Substitutions in a nanobody against a DUF6984 family protein

The surface in question is a stretch of strands and flanking loops, mixing nonpolar, polar and charged side chains, on a DUF6984 family protein from the Rhizobium/Agrobacterium group. All structures and binding effects here are a prediction model's presumably reasonable guesses, not measurements.

Target sequence: MPRGLTDDEKQLLKTLVGEGAPFFRDLETQIESCLVEEVPEGGLELKPIDGRRLEVSDTVLGSGSIYDVDDVPIIFDLLQYDGYIAKLLIEKADSSSIKRALNYREIRALGYGRGLSLER

Starting nanobody: QVQLVESGGGLVQPGGSLRLSCAASGFTISDYRMYWVRQAPGKGPEWLSHMRNPGSTIKYTDSVKGRFTISRDNAKNTLYLQMNSLKPDDTAVYYCVAKDYFRPGLEYWGQGTQVTVSS

Computed backbone of the complex, before any changes:
Amino acid sequence: MPRGLTDDEKQLLKTLVGEGAPFFRDLETQIESCLVEEVPEGGLELKPIDGRRLEVSDTVLGSGSIYDVDDVPIIFDLLQYDGYIAKLLIEKADSSSIKRALNYREIRALGYGRGLSLER
Amino acid sequence: QVQLVESGGGLVQPGGSLRLSCAASGFTISDYRMYWVRQAPGKGPEWLSHMRNPGSTIKYTDSVKGRFTISRDNAKNTLYLQMNSLKPDDTAVYYCVAKDYFRPGLEYWGQGTQVTVSS
């Protein structure tokens, strides 16, 4: 039977997208109603049961990262399909095993729409 | 066919600058997670920086933070690494790497471009 998101997982998903996103309130509704299935390779399959379709075309809603103890990055991506959150990808860049304990509060993100064009 | 081609490497004096380019063909770079990785002789790979599009996170390892800037031009399908304040320790082969969102373990590497920082 699928489970709901934990409080830490909910906060992570919100952090990856950032409160500045124009669809953030609709995102919150989807997160609060989300059914979750953990996948063997790490990450979450997400199925919100309430909330309006997000007004967004970008597959990746937000990304975060942290370096593992071996200095290889671990990447967190929140994906949407057709306006609904669908997947939290967790992937180590070199495909080796994640070696550190993951504290979701340590994961940093720039938020939706702030990707490549960073201020000086 | 998928291809990544790095360019812009060369010999530069300490304190100098270089701009590396990674031209992609056969796929759209905005659909992939893109990395710059370097490998010095006798050392393991060092994952310098990455970006993901859109809503991309840009992160740098501590050794290059403040000196290197990753960027891209979607119209040219090209990833860049601006390298400033170069040090001899930056001497390495620099690779561009693309990883597919949907097929974990599927990745593409360029052939690399040599950067040598020496007096």
């Amino acid at each position: 039977m699928p489970r709901g998101l934990t409080d830490d997982e909910k906060q992570l998903l919100k952090t990856l997208v950032g409160e500045g996103a124009p669809f953030f309130r609709d995102l919150e509704t989807q997160i609060e109603s989300c059914l979750v299935e953990e996948v063997p390779e790490g990450g979450l399959e997400l199925k919100p049961i309430d909330g309006r379709r997000l007004e967004v075309s970008d597959t990746v809603l937000g990304s975060g990262s942290i370096y593992d103890v071996d200095d290889v990055p671990i990447i967190f991506d929140l994906l949407q399909y057709d306006g609904y959150i669908a997947k939290l990808l967790i992937e180590k860049a070199d495909s080796s095993s994640i070696k550190r304990a993951l504290n979701y509060r340590e994961i940093r993100a720039l938020g939706y729409g702030r990707g490549l064009s960073l201020e000086r | 066919q998928v291809q990544l081609v790095e360019s812009g490497g060369g010999l530069v004096q300490p304190g100098g600058s270089l701009r590396l380019s990674c031209a992609a063909s056969g796929f759209t770079i905005s659909d992939y997670r893109m990395y710059w990785v370097r490998q010095a002789p006798g050392k393991g790979p060092e994952w310098l920086s990455h970006m993901r599009n859109p809503g991309s996170t840009i992160k740098y390892t501590d050794s290059v933070k403040g000196r290197f800037t990753i960027s891209r031009d979607n119209a040219k399908n090209t990833l860049y690494l601006q390298m400033n304040s170069l040090k001899p320790d930056d001497t390495a082969v620099y690779y561009c790497v693309a990883k597919d969102y949907f097929r974990p373990g599927l990745e593409y590497w360029g052939q690399g471009t040599q950067v040598t920082v020496s007096s």

Numbering is sequential along each chain, not by an antibody scheme. Substitutions always refer to the binder, whose variable loops are CDR1, CDR2 and CDR3. Each variant is compared with the parent sequence, the best design so far. The starting nanobody has no reliably modelled pose.

1. Problem: What does p.Lys99Tyr, in CDR3, do?
Solution: It underperforms in silico. An aromatic ring replaces a flexible, positive side chain, but neither version docks convincingly, so contacts offer no explanation.

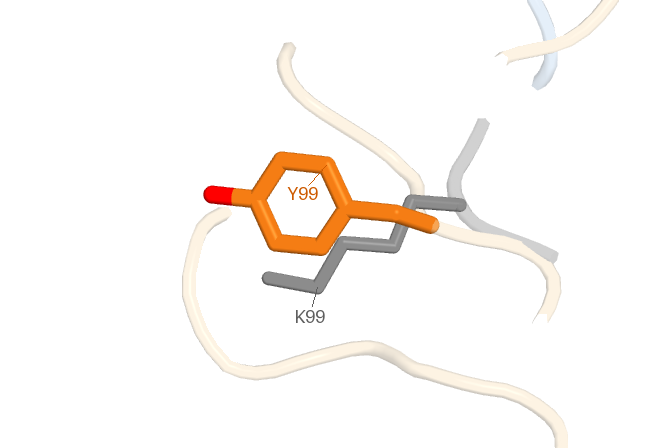
p.Lys99Tyr, old binder overlaid on the new pose, with the old side chain gray, the new orange, and no target residue (blue in close-ups) near enough to draw. The close-ups each come from a single predicted structure, whose polar contacts are dashed; the text counts only contacts that most of the models share.

2. Problem: How does p.Thr57Leu + p.Lys99Trp + p.Tyr101Trp, spanning CDR2 and CDR3, fare?
Solution: Predicted affinity falls. The added hydrophobic bulk leaves the pose unsettled, and no single substitution can be blamed.

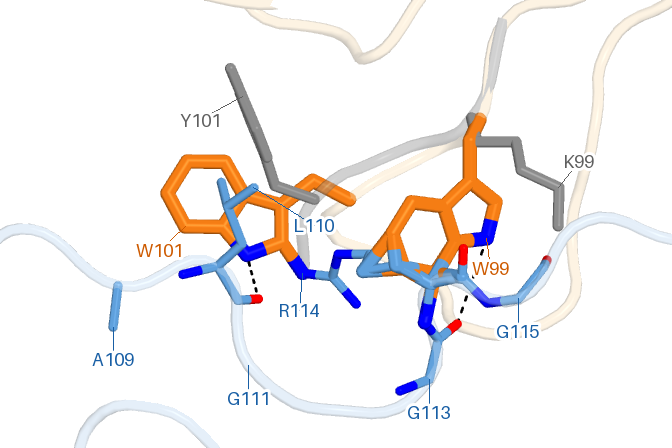
p.Lys99Trp + p.Tyr101Trp, old binder overlaid on the new pose, near target Leu110, Gly111 and Arg114.

3. Problem: What follows from p.Lys99Pro + p.Tyr101Phe in CDR3?
Solution: The pair underperforms in silico. Proline restricts the backbone and phenylalanine drops a hydroxyl, but there is still no dependable interface to interpret.

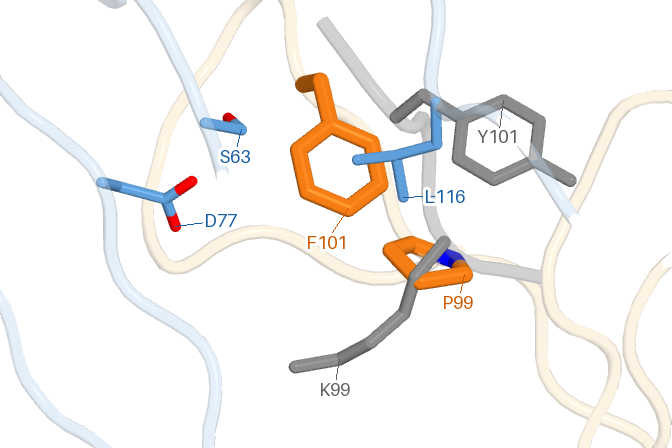
p.Lys99Pro + p.Tyr101Phe, old binder overlaid on the new pose, near target Ser63, Asp77 and Leu116.

4. Problem: What is the effect of p.Arg52Ile in CDR2?
Solution: Predicted affinity rises, and this variant becomes the parent sequence. A credible pose appears, with Ile52 resting against target Ser63 and Ile75. A compact nonpolar side chain probably suits this strand surface better than a long, charged one.

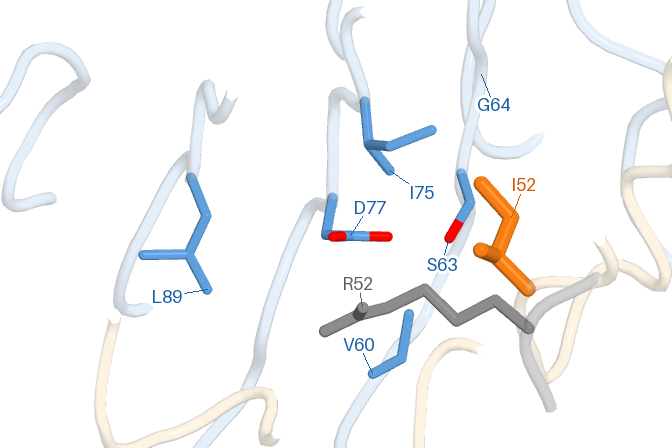
p.Arg52Ile among target residues including Ser63, Gly64 and Ile75.

5. Problem: How does p.Pro54Tyr, in CDR2, compare?
Solution: Predicted affinity is about level, so the parent sequence stays. Pro54 only grazes target Gly62, whereas tyrosine lies against target Asp58 and Val60 and hydrogen-bonds to the latter's backbone. Other CDR2 contacts form, while binder Lys99 stops packing on target Ala93. Extra contacts need not bring a net gain.

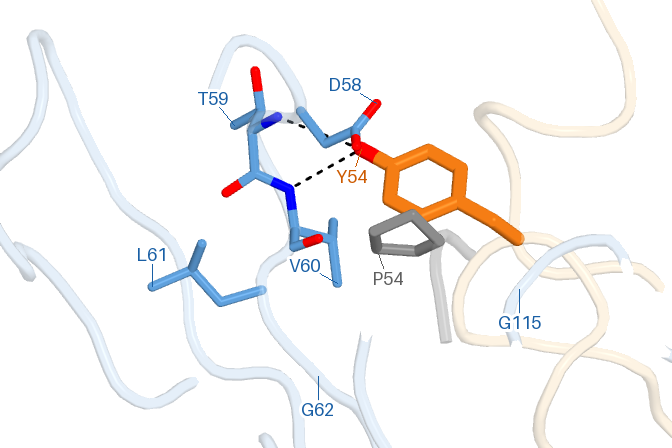
p.Pro54Tyr beside target Asp58, Val60 and Gly62.

6. Problem: What happens with p.Tyr35Val in CDR1?
Solution: It underperforms in silico. Tyr35 leans on target Ala93, and with valine the pose becomes uncertain. The shorter side chain presumably cannot span the gap.

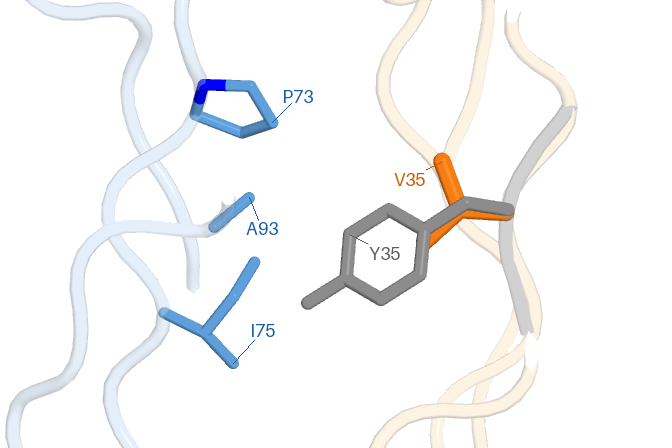
p.Tyr35Val, overlaid on the earlier design's pose, with target Pro73, Ile75 and Ala93.

7. Problem: How does p.Arg33Lys + p.His50Asn, in CDR1 and CDR2, fare?
Solution: Predicted affinity falls, and the docking is no longer dependable. In the parent sequence, Arg33 lies on target Ile75 and forms salt bridges with Asp77 and Glu91. His50 hydrogen-bonds to target Ser65 and nestles against Tyr67 and Pro73. Keeping charge and polarity is not enough, though either substitution could be responsible.

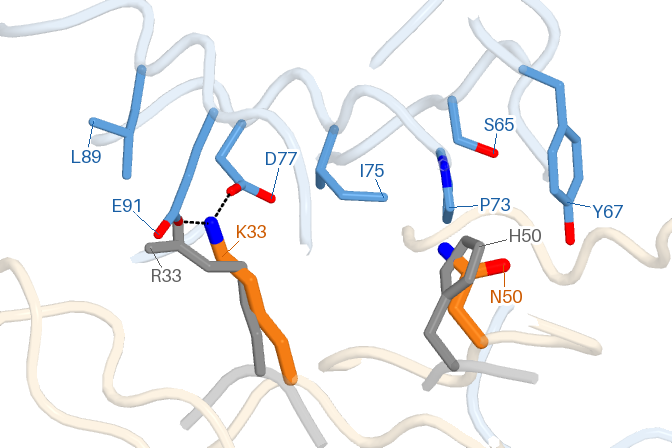
p.Arg33Lys + p.His50Asn with target Ser65, Tyr67, Pro73, Ile75, Asp77 and Glu91.

8. Problem: What does p.Arg33Ile do in CDR1?
Solution: This variant underperforms in silico and lacks a settled pose. Isoleucine could in principle pack on target Ile75, but cannot pair with the acidic Asp77 and Glu91, a likely reason for the drop.

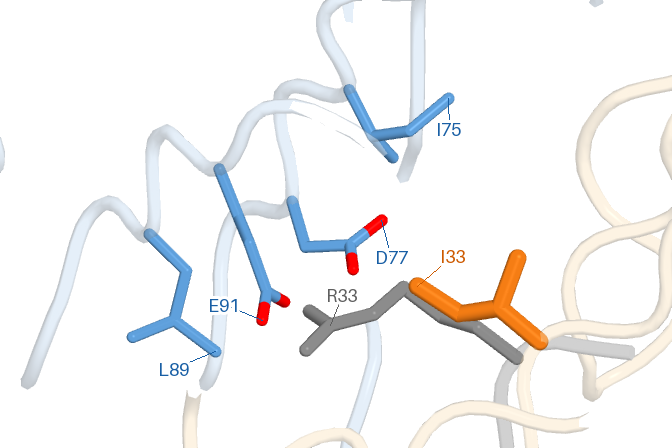
p.Arg33Ile facing target Ile75, Asp77, Leu89 and Glu91.

9. Problem: What comes of p.Pro54Val + p.Glu107Phe, in CDR2 and CDR3?
Solution: Predicted affinity falls. The original residues merely brush the target, Pro54 at Gly62 and Glu107 at Ala93, yet the pose becomes unreliable. Such light contacts do not explain the result.

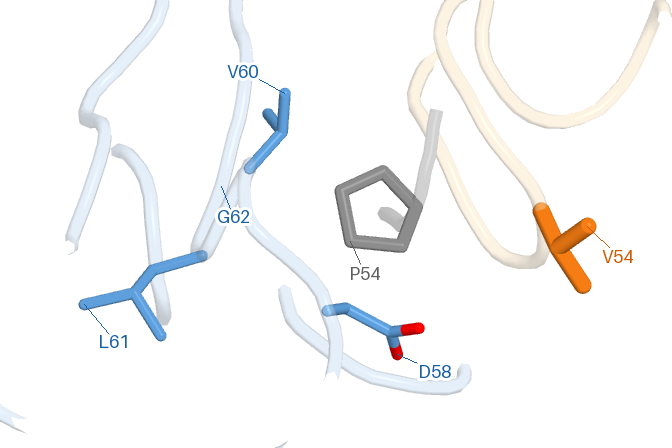
p.Pro54Val, overlaid on the earlier design's pose, near target Val60, Leu61 and Gly62.

10. Problem: How does CDR2 respond to p.Ile52Gly + p.Pro54Gly + p.Ile58Phe?
Solution: The combination underperforms in silico. Phe58 reaches target Leu110, Leu116 and Ser117, where isoleucine had no lasting contact. However, neither glycine holds on to the target, and binder His50 loses target Tyr67. Lost packing at position 52 and a floppier loop may outweigh the new ring.

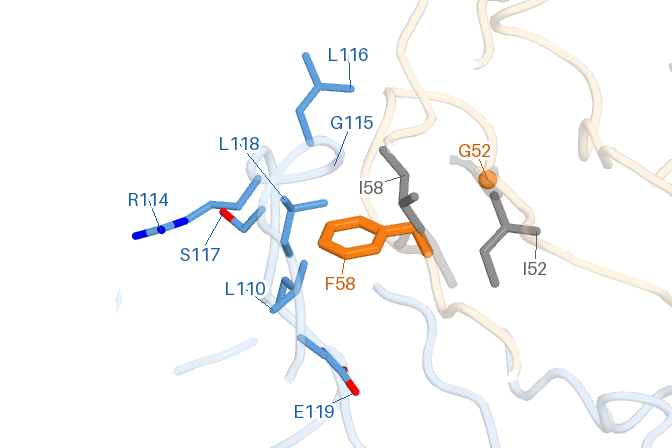
p.Ile58Phe + p.Ile52Gly, with target residues including Leu110, Leu116 and Ser117.

11. Problem: What is the outcome of p.Lys99Leu in CDR3?
Solution: Predicted affinity falls sharply. Lys99 packs on target Ala93 and hydrogen-bonds to its backbone, while the leucine variant has no trustworthy pose. Like the tyrosine, tryptophan and proline tried here, leucine lacks lysine's flexible, charged tip, which may be what the site needs.

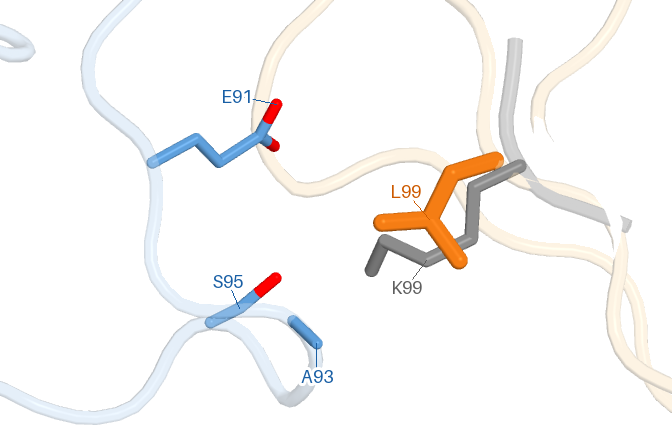
p.Lys99Leu near target Glu91, Ala93 and Ser95.

12. Problem: How does p.Ile58Met, in CDR2, compare?
Solution: Predicted affinity is essentially unchanged, and the parent sequence stays. Neither nonpolar side chain engages the target consistently.

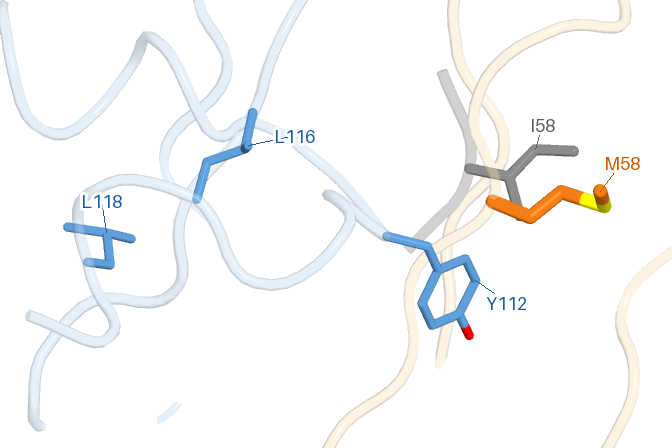
p.Ile58Met near target Tyr112, Leu116 and Leu118.

13. Problem: What does p.Arg33Tyr do in CDR1?
Solution: It underperforms in silico, with no convincing pose. Tyrosine can pack and donate a hydrogen bond, but cannot replace the salt bridges to target Asp77 and Glu91. All the substitutions at this position fit a preference for arginine's long reach and broad, charged end.

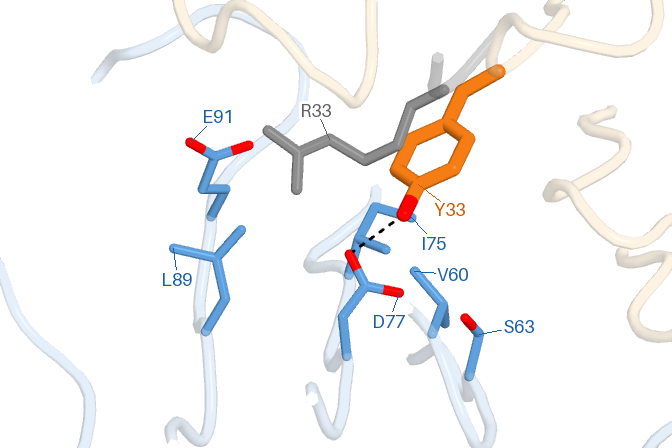
p.Arg33Tyr facing target Ile75, Asp77 and Glu91.

14. Problem: How does p.Asn53Gly + p.Asp100Tyr, in CDR2 and CDR3, fare?
Solution: Predicted affinity rises markedly, making this the parent sequence. Asn53's backbone hydrogen bond with target Ser63 gives way to a faint touch, and position 100 has no steady contact before or after. Nearby, binder Pro54 settles on target Gly62 and binder Phe102 on target Val60, although Lys99 stops packing on target Ala93. The benefit may be indirect, through loop shape or the removal of negative charge, and cannot be assigned to either substitution.

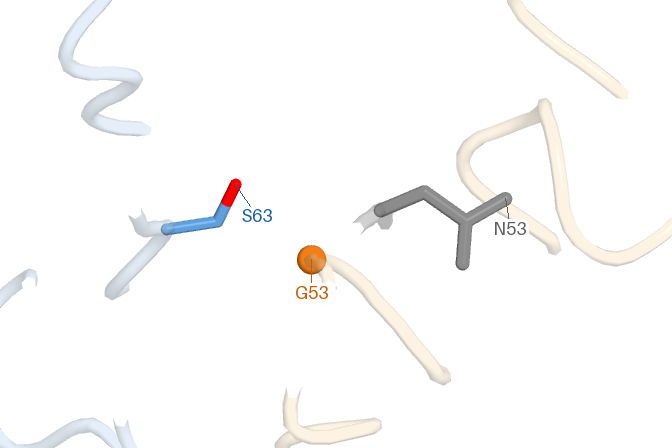
p.Asn53Gly beside target Ser63.

15. Problem: What is the effect of p.Tyr101Phe in CDR3?
Solution: The variant underperforms in silico. Tyr101 meets target Val60 and Asp77, whereas phenylalanine keeps only Val60. In this setting the hydroxyl probably helps the ring sit beside the acidic side chain.

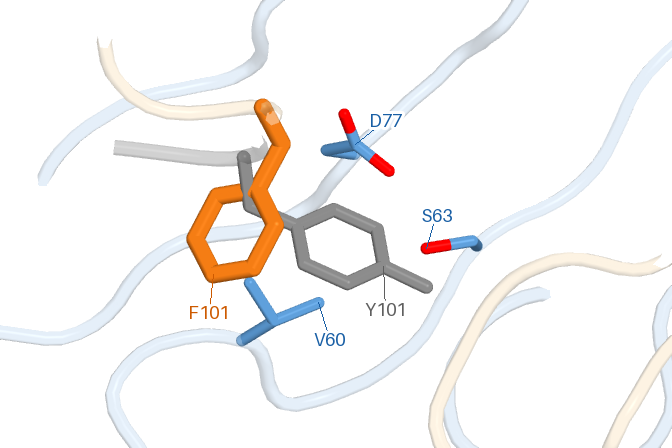
p.Tyr101Phe with target Val60, Ser63 and Asp77.

16. Problem: What follows from p.Asp31Tyr + p.Ile58Phe + p.Tyr101Phe, one in each CDR?
Solution: This variant outperforms the parent sequence in silico and replaces it. Phe58 packs on target Leu110 and Ser117, where isoleucine only skimmed Ser117. Phe101 gives up target Asp77 but lies against Thr59, Val60, Leu79 and Leu89, a largely nonpolar patch suited to its ring. Position 31 stays without steady contact. Binder Tyr35 gains target Pro73, while binder Phe102 loses target Val60. Since p.Tyr101Phe alone lowers predicted affinity, the gain seems to depend on its companions, whose shares are unknown.

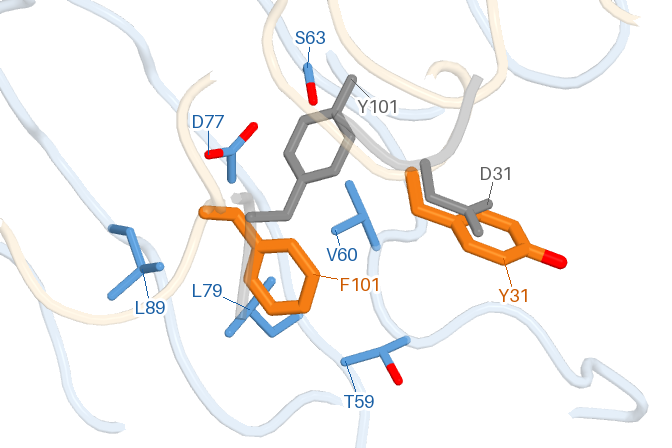
p.Tyr101Phe + p.Asp31Tyr, with target Thr59, Val60, Leu79 and Leu89.

17. Problem: How does p.Gly55Pro + p.Phe58Met + p.Phe101His, in CDR2 and CDR3, fare?
Solution: Predicted affinity falls steeply. Gly55 lightly touches target Leu110, Gly111 and Arg114, and proline packs on Tyr112 and Arg114. But Met58 loses the ring's contacts, and the more polar His101 retains only target Val60. Binder Pro54 leaves target Leu61 and Gly62, and binder Thr57 loses its hydrogen bond to target Ser63's backbone. These losses apparently outweigh a new salt bridge from binder Lys99 to target Glu91.

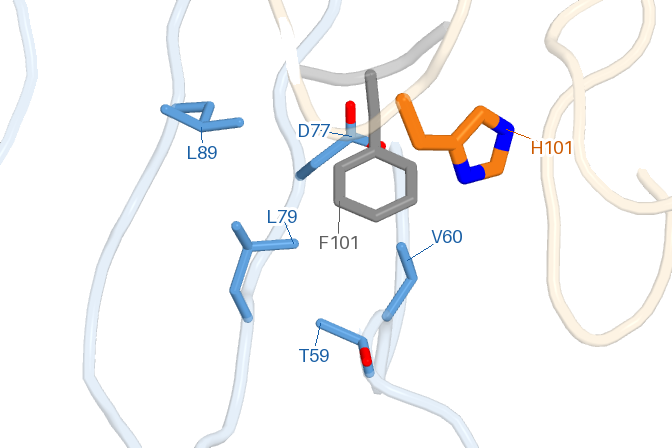
p.Phe101His with target Thr59, Val60, Leu79 and Leu89.

18. Problem: What happens with p.Gly55Asp in CDR2?
Solution: It underperforms in silico by a wide margin. The pose shifts, leaving aspartate just grazing target Gly113. Despite new contacts elsewhere, binder Pro54 comes away from target Val60, Leu61 and Gly62. As the proline variant also suggests, this loop may need glycine's small size or backbone freedom.

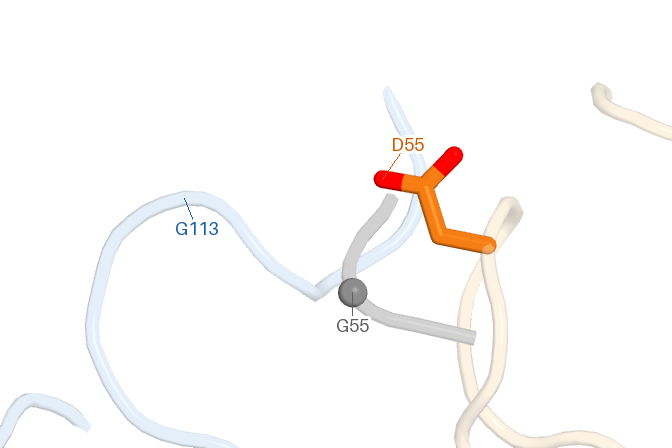
p.Gly55Asp, old binder overlaid on the new pose, near target Gly113.

19. Problem: What does p.Thr28Ile + p.Gly105Lys, in CDR1 and CDR3, do?
Solution: Predicted affinity falls a long way. Neither original residue has a steady contact, nor does Ile28, and Lys105 only brushes target Ser95. Binder Lys99 gains a salt bridge to target Glu91, but Pro54 again loses target Leu61 and Gly62, and Thr57 its bond to target Ser63. The substituted residues' own contacts do not explain this disturbance of CDR2.

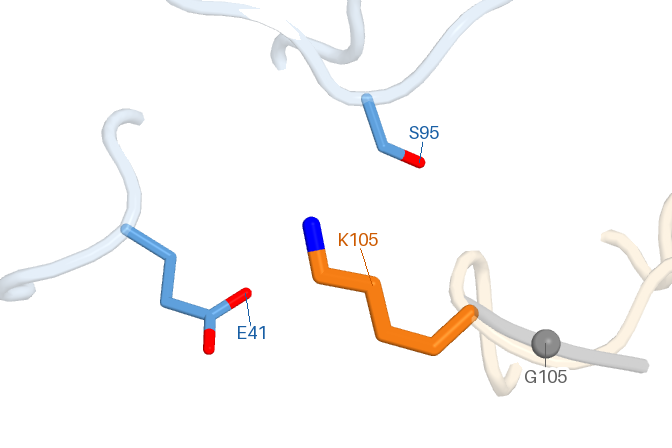
p.Gly105Lys near target Glu41 and Ser95.

The best design overall is variant 16, which carries p.Asp31Tyr + p.Arg52Ile + p.Asn53Gly + p.Ile58Phe + p.Asp100Tyr + p.Tyr101Phe. It far outperforms the starting nanobody in silico, and its interface is modelled with confidence.

Final nanobody: QVQLVESGGGLVQPGGSLRLSCAASGFTISYYRMYWVRQAPGKGPEWLSHMIGPGSTFKYTDSVKGRFTISRDNAKNTLYLQMNSLKPDDTAVYYCVAKYFFRPGLEYWGQGTQVTVSS

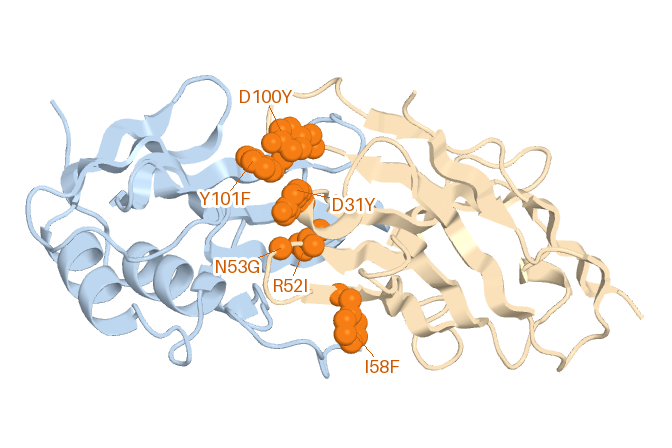
The final complex, target pale blue and binder pale orange, with side chains that differ from the start as orange spheres.

For this target, the predictions favor nonpolar packing on the strands alongside well-placed positive charge. Binder Arg33 pairs with target Asp77 and Glu91, and binder Lys99 bonds to the backbone of target Ala93. Compact, nonpolar Ile52 and aromatic Tyr35 cover target Ile75, while His50 supplies a polar ring at target Ser65. In the final combination, the binder's Phe58 meets target Leu110, and its Phe101 meets target Val60, Leu79 and Leu89. The binder's framework contributes too, with Trp47 on target Val72 and Pro73, and backbone hydrogen bonds linking Trp47, Leu48 and Thr61 to target Tyr67.

The predictions also favor a CDR2 that keeps Gly53 and Gly55, with Pro54 against target Leu61 and Gly62 and Thr57 bonded to target Ser63's backbone. They argue against replacing Arg33, Lys99 or Gly55, shrinking Tyr35, or trading that CDR2 fit for contacts elsewhere. Tyr31 and Tyr100 arrive in favored combinations, but their individual value remains untested.